# Shaping a minibinder against ribosome-binding factor A

The target is ribosome-binding factor A from Candidatus Taylorbacteria: MKTDHRSERILSLIARFSAEYIARETGGHSLITVTRVELSDTLKYATIFFTVYPESEEEAALKFLQRRTNDMRGYIDEHVRMAQVPRLKCEIDWGEKNRQKIEDISAKDQKRK

The starting design is an 80-residue minibinder: SAEEVLAELERLIQRIAPEFPSFDERFREHGGDPEGIFKIYNEIKQEAASSGDEEQIDAVFEFDRELQRLLQEYQRAQAQ

Predicted starting complex, target first:
């Protein structure tokens, strides 16, 4: 089963070391936070989801990380013993952002009804 | 509301401060607005990640997600 403890450990390690890489390699113009990591069904790809503060810096952060996925993979490979470190994709966590916005709006609207 | 989020940010800072004495002092001296918080935190995070000190790295990243969430919530509250 893909949700066993081994899969959870692999995801945690990828999230941990991708976050370290990002902290080492980015400046102080934005706060970039890894929120979750997903493995593909084939385990050949891992998508690193992140959020960015302030929002005005999102596009710059995304482009920077997308250009550095191979370097980031190398960093993870140095720190994690895996037979094959997945290829990396970096995406803004739109689901998390939208969920937070919907919760904010719903709380305000429910006060009126 | 922005006021409620700011109160939560201040509480988070008090949880972080025991791990980073210089952080708490710098934050108090600079007025403690959210923009200052993320800049100081980013500097400390980069320093910890570059040092290789696992204890400092663990301490910094423990608060990363919660701080990000609160900063974004504050930004949304101000935009209204």
């Amino acid at each position: 089963m893909k949700t066993d403890h081994r899969s959870e450990r692999i995801l945690s390690l990828i999230a941990r070391f991708s976050a370290e890489y990002i902290a080492r390699e980015t400046g102080g113009h934005s706060l970039i936070t890894v929120t979750r990591v997903e493995l593909s069904d084939t385990l050949k790809y891992a998508t690193i989801f992140f959020t960015v503060y302030p929002e005005s810096e999102e596009e710059a952060a995304l482009k920077f990380l997308q250009r550095r996925t191979n370097d980031m993979r190398g960093y993870i490979d140095e720190h994690v013993r895996m037979a094959q470190v997945p290829r990396l994709k970096c995406e803004i966590d739109w689901g998390e952002k939208n969920r937070q916005k919907i919760e904010d709006i719903s709380a305000k609207d429910q006060k009126r009804k | 509301s922005a006021e409620e989020v700011l109160a939560e940010l201040e509480r988070l800072i008090q949880r972080i401060a025991p791990e980073f004495p210089s952080f708490d002092e710098r934050f108090r001296e600079h007025g403690g607005d959210p923009e200052g918080i993320f800049k100081i935190y980013n500097e400390i995070k980069q320093e910890a990640a570059s040092s290789g000190d696992e204890e400092q790295i663990d301490a910094v990243f423990e608060f990363d997600r919660e701080l990000q969430r609160l900063l974004q919530e504050y930004q949304r509250a101000q935009a209204q």

The binder's helices 3 and 4 lie across a mixed surface. At its center are the target's strand residues Leu31 to Thr35 and Thr51 to Tyr53. On one side runs a target helix bearing Ala19, Glu20 and Ala23, and on the other sit Gln100, Lys101 and Asp104.

The structures here are computer models, and every effect on binding comes from calculation rather than experiment. Each round makes one swap in the baseline, the best design so far, and only an improvement is carried forward.

## Helix 3 and the central strands

Problem: What does Ala49→Leu, in the binder's helix 3, do in round 1?

Solution: It is predicted to stabilize the complex, and becomes the baseline. Alanine only grazes the target's Glu20, Ala23 and Arg24, whereas leucine settles against Glu20, probably filling space beside that residue's carbon stem. The binder's Phe38 also reaches target Pro54, and its Gln46 gains a hydrogen bond to the backbone of target Ala23.

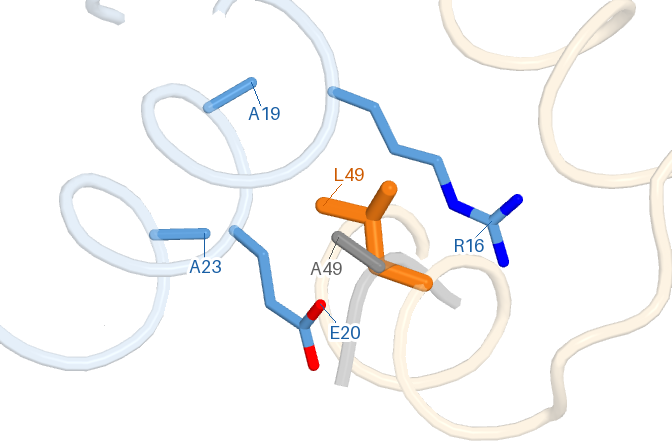
Ala49→Leu by target Arg16, Ala19, Glu20 and Ala23, with the old binder laid onto the new pose (old side chain gray, new orange, target blue). Dashes in these pictures mark polar contacts in a single prediction; the text goes by what most predictions agree on, which may be fewer bonds.

Problem: How does Gln68→His, in helix 4, fare in round 2?

Solution: The model predicts strong destabilization. Glutamine hydrogen-bonds to the target's backbone at Leu31, Thr51 and Tyr53, and to the Thr33 side chain. Histidine touches Thr51, Val52 and Tyr53 but hydrogen-bonds only to Thr51. Its stiff ring apparently cannot place donors and acceptors where the flexible amide does.

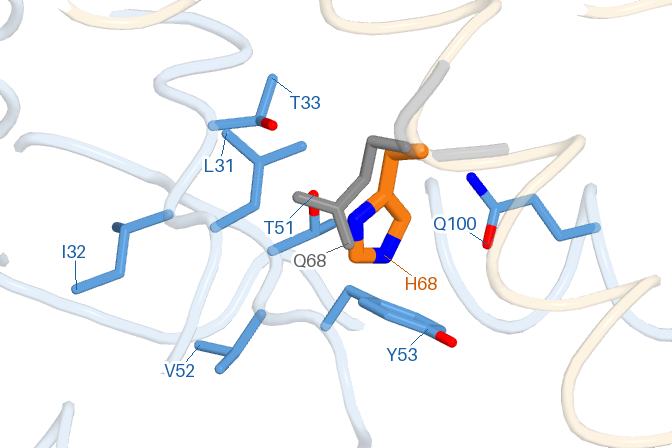
Gln68→His among target Leu31, Thr33, Thr51, Val52 and Tyr53.

Problem: Round 3 brings Phe38→Arg to helix 3. What follows?

Solution: Predicted stability hardly moves, so Phe38 stays. Phenylalanine lies against the target's His29, Ser30, Leu31, Tyr53 and Pro54. Arginine keeps all but Pro54 and adds a hydrogen bond to the Gly28 backbone. Its long stem and flat tip seem able to stand in for the ring.

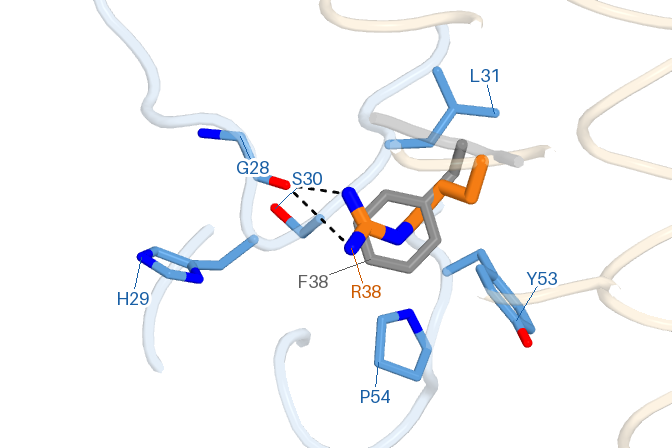
Phe38→Arg beside target Gly28 to Leu31, Tyr53 and Pro54.

## Along helix 4

Problem: What comes of reversing a charge with Glu73→Arg in round 4?

Solution: This swap is predicted to destabilize the complex. Glutamate sits close to the target's like-charged Asp104, and arginine turns that encounter into a salt bridge, so the local contacts do not explain the result. Farther away, the binder's Asn42 loses its hydrogen bond to the backbone of target Ser30, which may offset the gain.

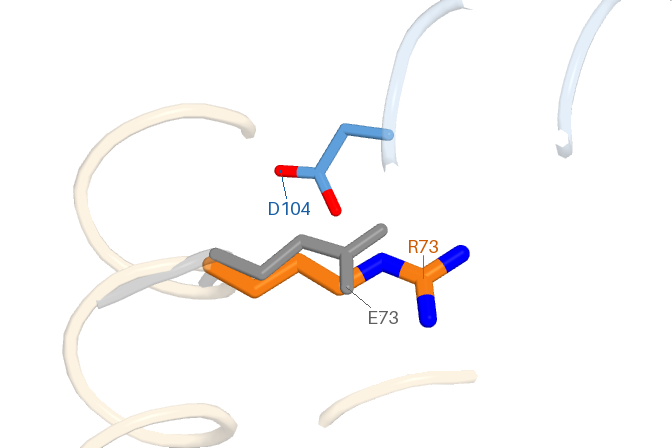
Glu73→Arg next to target Asp104.

Problem: In round 5, how does the complex take Asp64→Gln?

Solution: It is predicted to become much less stable. Aspartate rests on the target's Thr33 and hydrogen-bonds to it. Glutamine keeps a bond to Thr33, touches Leu31 and bonds to the Ile32 backbone. However, the binder's Phe38 leaves target Tyr53 and Pro54, and its Asn42 lets go of Ser30. The longer side chain may win contacts by unsettling the wider fit.

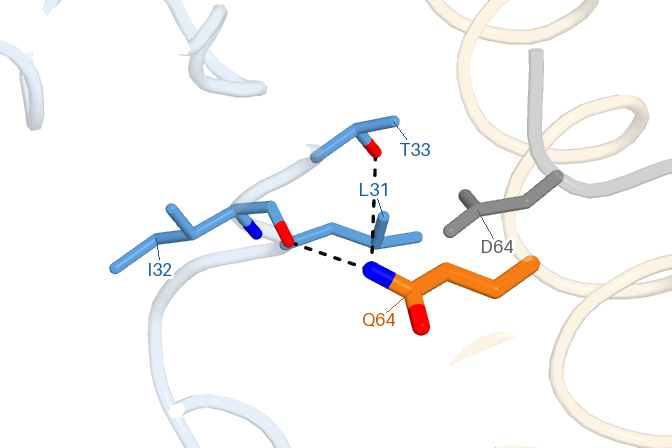
Asp64→Gln with target Leu31, Ile32 and Thr33.

Problem: Round 6 exchanges isomers with Leu71→Ile. What is the effect?

Solution: Strong destabilization is predicted. Leucine leans on the target's Tyr53, while isoleucine finds no lasting partner, and the binder's Leu67 also slips off target Leu31. Isoleucine branches closer to the backbone, so it probably presents the wrong shape to the tyrosine ring despite being equally hydrophobic.

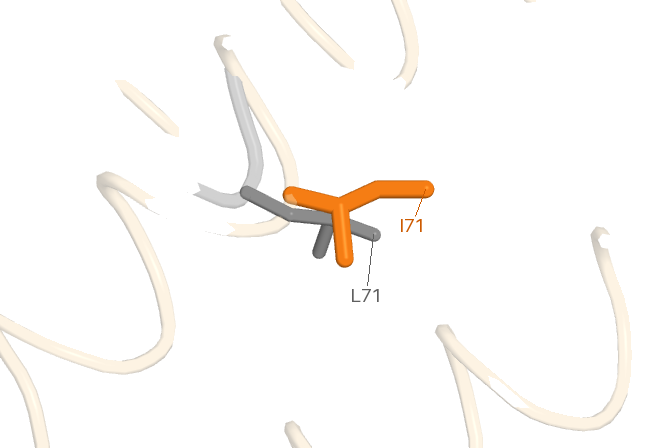
Leu71→Ile, with the old binder laid onto the new pose and no target residue close enough to draw.

Problem: Where does Phe61→Ala leave the design in round 7?

Solution: The swap is predicted to destabilize the complex severely. Phenylalanine covers the target's Ala19, and alanine makes no steady contact. A small target side chain leaves room for a large partner, and removing the ring probably leaves that space empty.

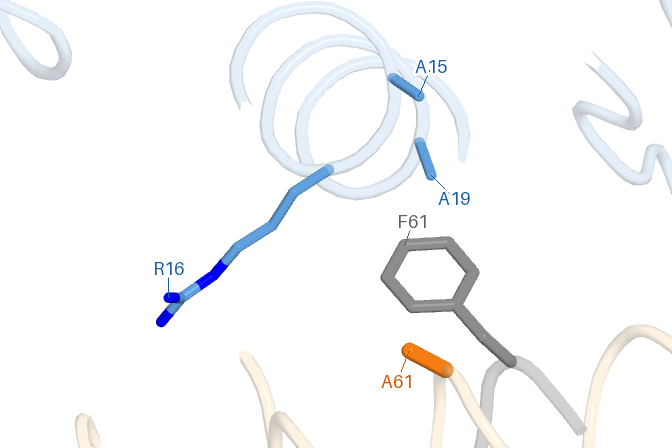
Phe61→Ala facing target Ala15, Arg16 and Ala19.

## The binder's tail and the flanking helix

Problem: What happens in round 8, with Gln80→Met at the binder's last residue?

Solution: The predicted effect is negligible, and the baseline stands. Glutamine hydrogen-bonds to the target's Lys108, while methionine holds no regular contact. An exposed bond at a mobile chain end is probably worth little, since water can satisfy both partners.

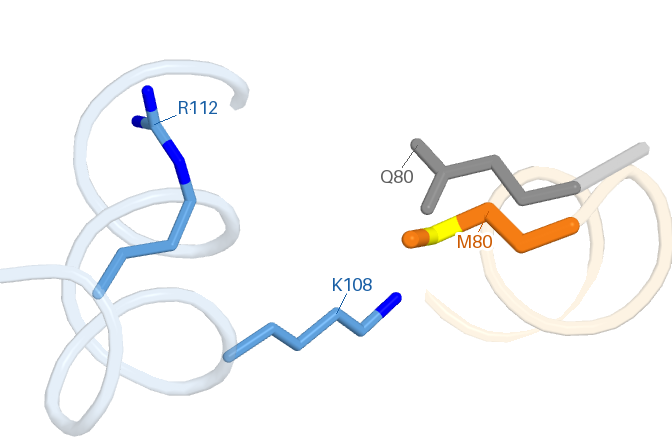
Gln80→Met near target Lys108 and Arg112.

Problem: Back in helix 4, what does Phe61→Asp do in round 9?

Solution: It is predicted to destabilize the complex sharply. The model cannot place this variant on the target with confidence, so its contacts cannot be read. As with alanine, the ring that covers target Ala19 is gone, and a charge is presumably a poor match for that nonpolar spot.

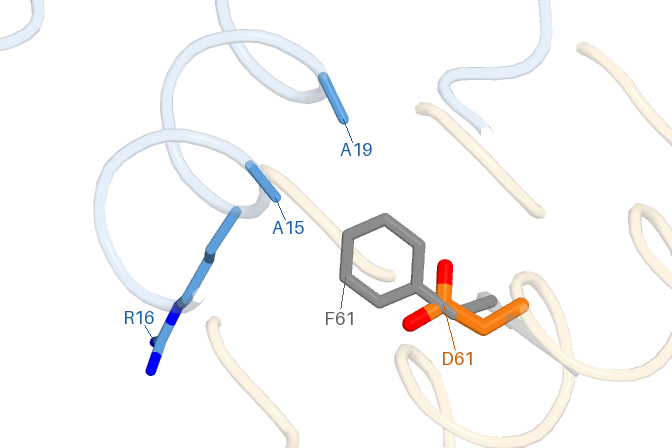
Phe61→Asp, laid onto the earlier design's pose, by target Ala15, Arg16 and Ala19.

## Around the target's Tyr53 and Asp104

Problem: Round 10 puts Glu35→Pro into helix 3. How does it turn out?

Solution: The complex is predicted to lose stability. Both residues merely brush the target's Tyr53, so direct contacts offer no explanation. Proline restricts the backbone and might alter how the helix sits, but that is conjecture.

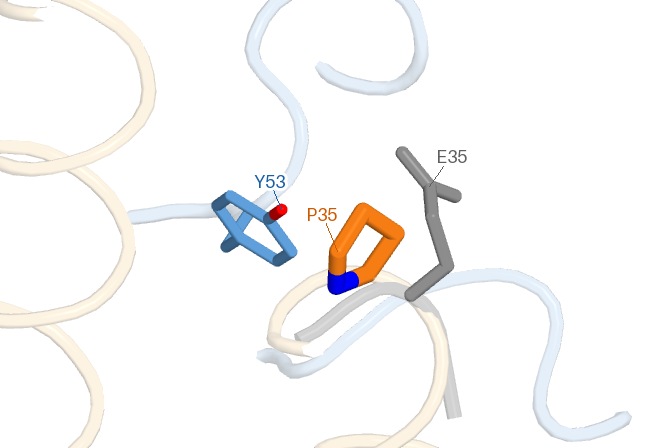
Glu35→Pro near target Tyr53.

Problem: What does round 11 show for Gln72→Thr, in helix 4?

Solution: The prediction is a large destabilization. Glutamine hydrogen-bonds to the backbone of target Val52, whereas threonine touches Glu55 instead, probably being too short to make that bond. One helical turn away, the binder's Gln68 loses its bond to the Tyr53 backbone, suggesting that the two glutamines work together.

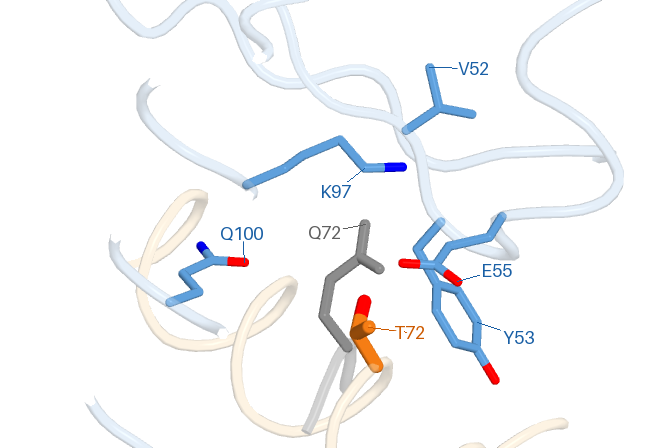
Gln72→Thr among target Val52, Tyr53, Glu55, Lys97 and Gln100.

Problem: Farther along that helix, how does Arg76→Met perform in round 12?

Solution: It is predicted to destabilize the complex greatly. Arginine lies along the target's Lys101 and forms a salt bridge with Asp104. Methionine touches Asp104 but has no charge to pair with it. The binder's Gln75 also loses its bond to the backbone of target Glu55, so the lost salt bridge may be only part of the cost.

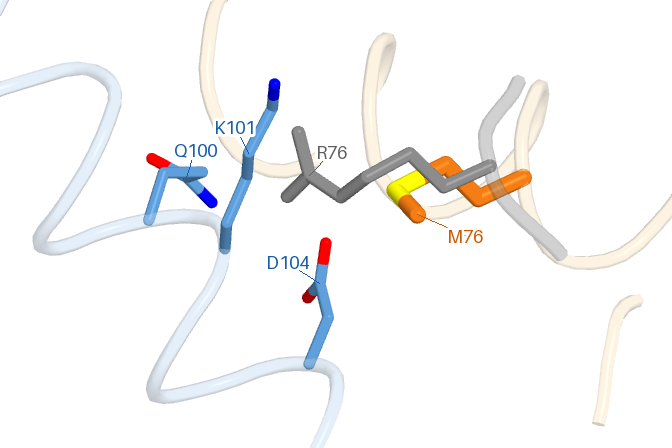
Arg76→Met with target Gln100, Lys101 and Asp104.

## The strands and the flanking helix

Problem: What is the result of Gln68→Met in round 13?

Solution: Predicted stability falls steeply. Methionine nestles among the target's Leu31, Ile32, Thr33, Thr51, Val52 and Tyr53, but makes none of glutamine's hydrogen bonds. Together with the histidine result, this suggests that filling the pocket is insufficient, because its backbone groups need well-placed polar partners.

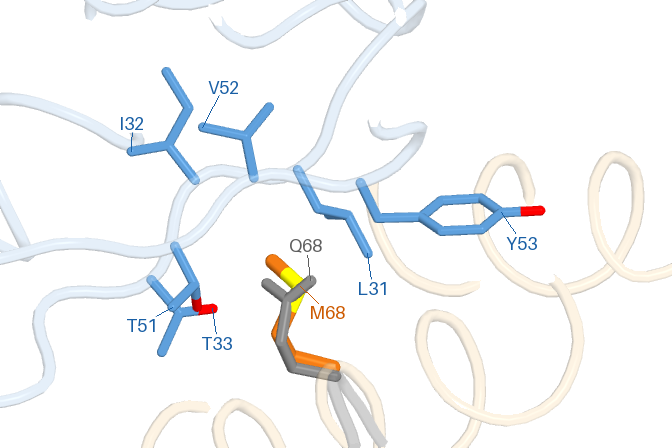
Gln68→Met within target Leu31 to Thr33 and Thr51 to Tyr53.

Problem: Round 14 tries Leu49→Arg in helix 3. Which way does it go?

Solution: Severe destabilization is predicted. Leucine rests against the target's Glu20, which might seem to invite a positive charge, yet the arginine variant has no dependable modelled placement. One possibility is that it is too long for the space or repelled by target Arg24.

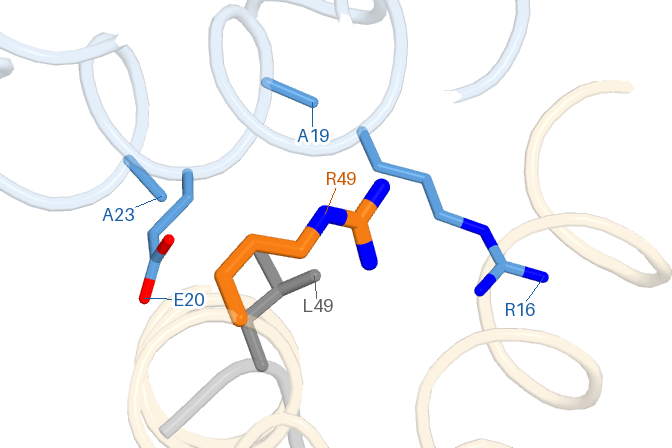
Leu49→Arg by target Arg16, Ala19, Glu20 and Ala23.

## A binder loop and the central strands

Problem: In round 15, what follows from Phe20→Ile, in a binder loop?

Solution: The swap is predicted to stabilize the complex, and joins Leu49 in the baseline. Neither side chain steadily touches the target, so the effect is probably indirect, perhaps through the arrangement of the binder's helices. The binder's Ser1 backbone now hydrogen-bonds to target Ser106 and its Arg65 meets Thr33, although its Glu4 approaches the like-charged Asp109.

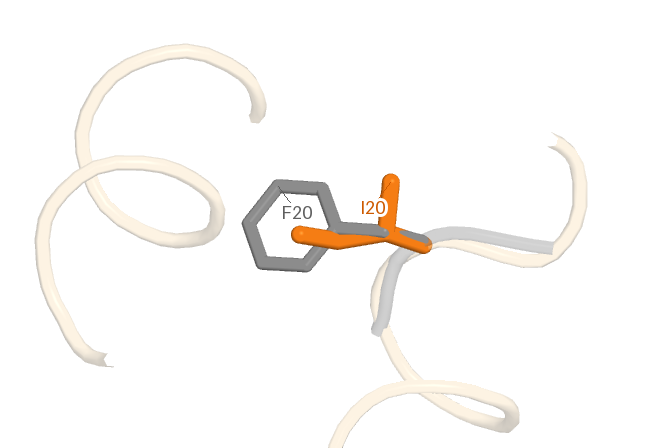
Phe20→Ile, with no target residue near enough to draw.

Problem: With Ile20 in place, how does Gln68→His fare in round 16?

Solution: The complex is again predicted to be strongly destabilized. Histidine touches the target's Thr51, Val52 and Tyr53, this time without any hydrogen bond. Glutamine's network appears just as necessary in this baseline.

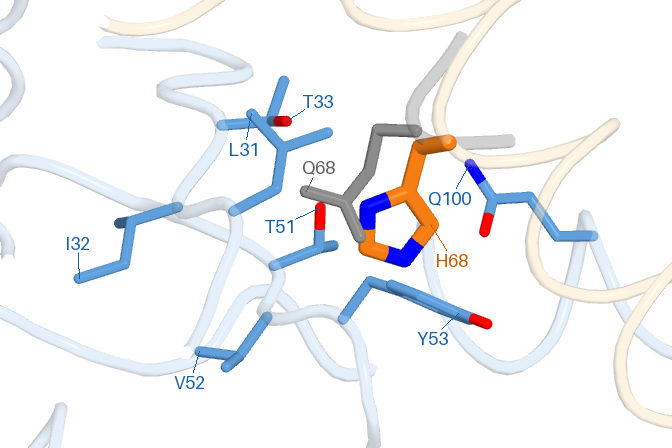
Gln68→His in the Ile20 design, among target Leu31, Thr33, Thr51, Val52 and Tyr53.

Problem: And what does Asp64→Gln do to this baseline in round 17?

Solution: It too is predicted to destabilize the complex heavily. Glutamine again extends aspartate's Thr33 contact to target Leu31 and the Ile32 backbone. Meanwhile, the binder's Phe38 loses Pro54 and its Ser1 loses Ser106. Once more, the extra length may disturb the overall fit.

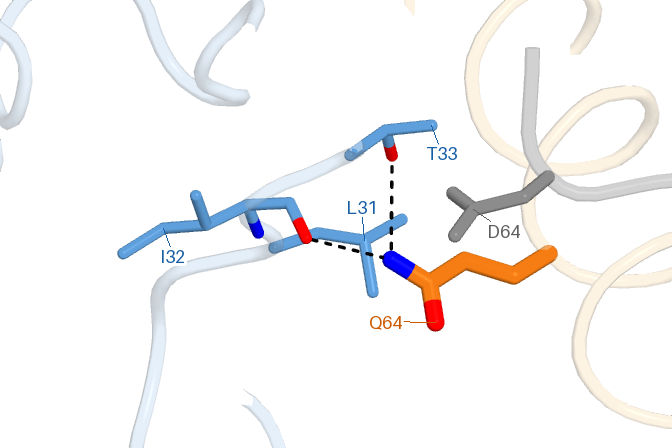
Asp64→Gln in the Ile20 design, with target Leu31, Ile32 and Thr33.

## What this target wants

The best design carries Ala49→Leu and Phe20→Ile, and is predicted to form a far more stable complex than the start: SAEEVLAELERLIQRIAPEIPSFDERFREHGGDPEGIFKIYNEIKQEALSSGDEEQIDAVFEFDRELQRLLQEYQRAQAQ

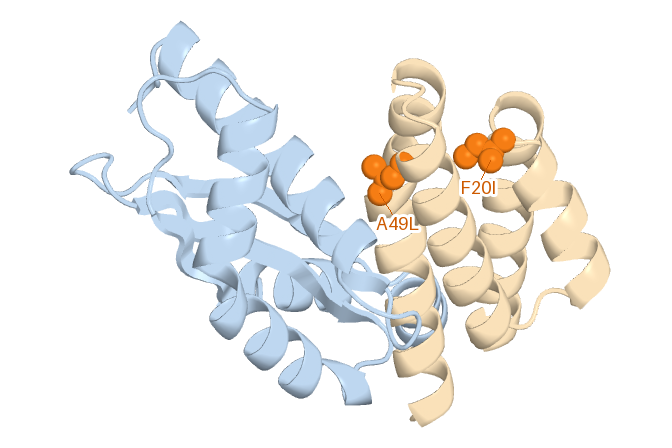
The final complex, with the target pale blue, the binder pale orange and the changed side chains as orange spheres.

At the central strands, the predictions favor precisely sized polar side chains. The binder's Gln68 and Gln72 supply amides for the target's backbone, and the short Asp64 suits target Thr33.

Around that center, they favor well-shaped hydrophobic groups: binder Leu71 against target Tyr53, Phe61 over Ala19, and Leu49 beside Glu20. Binder Arg76 provides the positive charge for target Asp104. Away from the interface, isoleucine is preferred to phenylalanine at binder position 20, while positions 38 and 80 tolerate the swaps tried.

The predictions argue against replacing the central amides, lengthening position 64, shrinking position 61, branching position 71 near the backbone, or putting proline at 35. They also discourage choosing arginine just because a target acid is nearby, as at binder positions 49 and 73. A new contact is favored only when the whole interface benefits.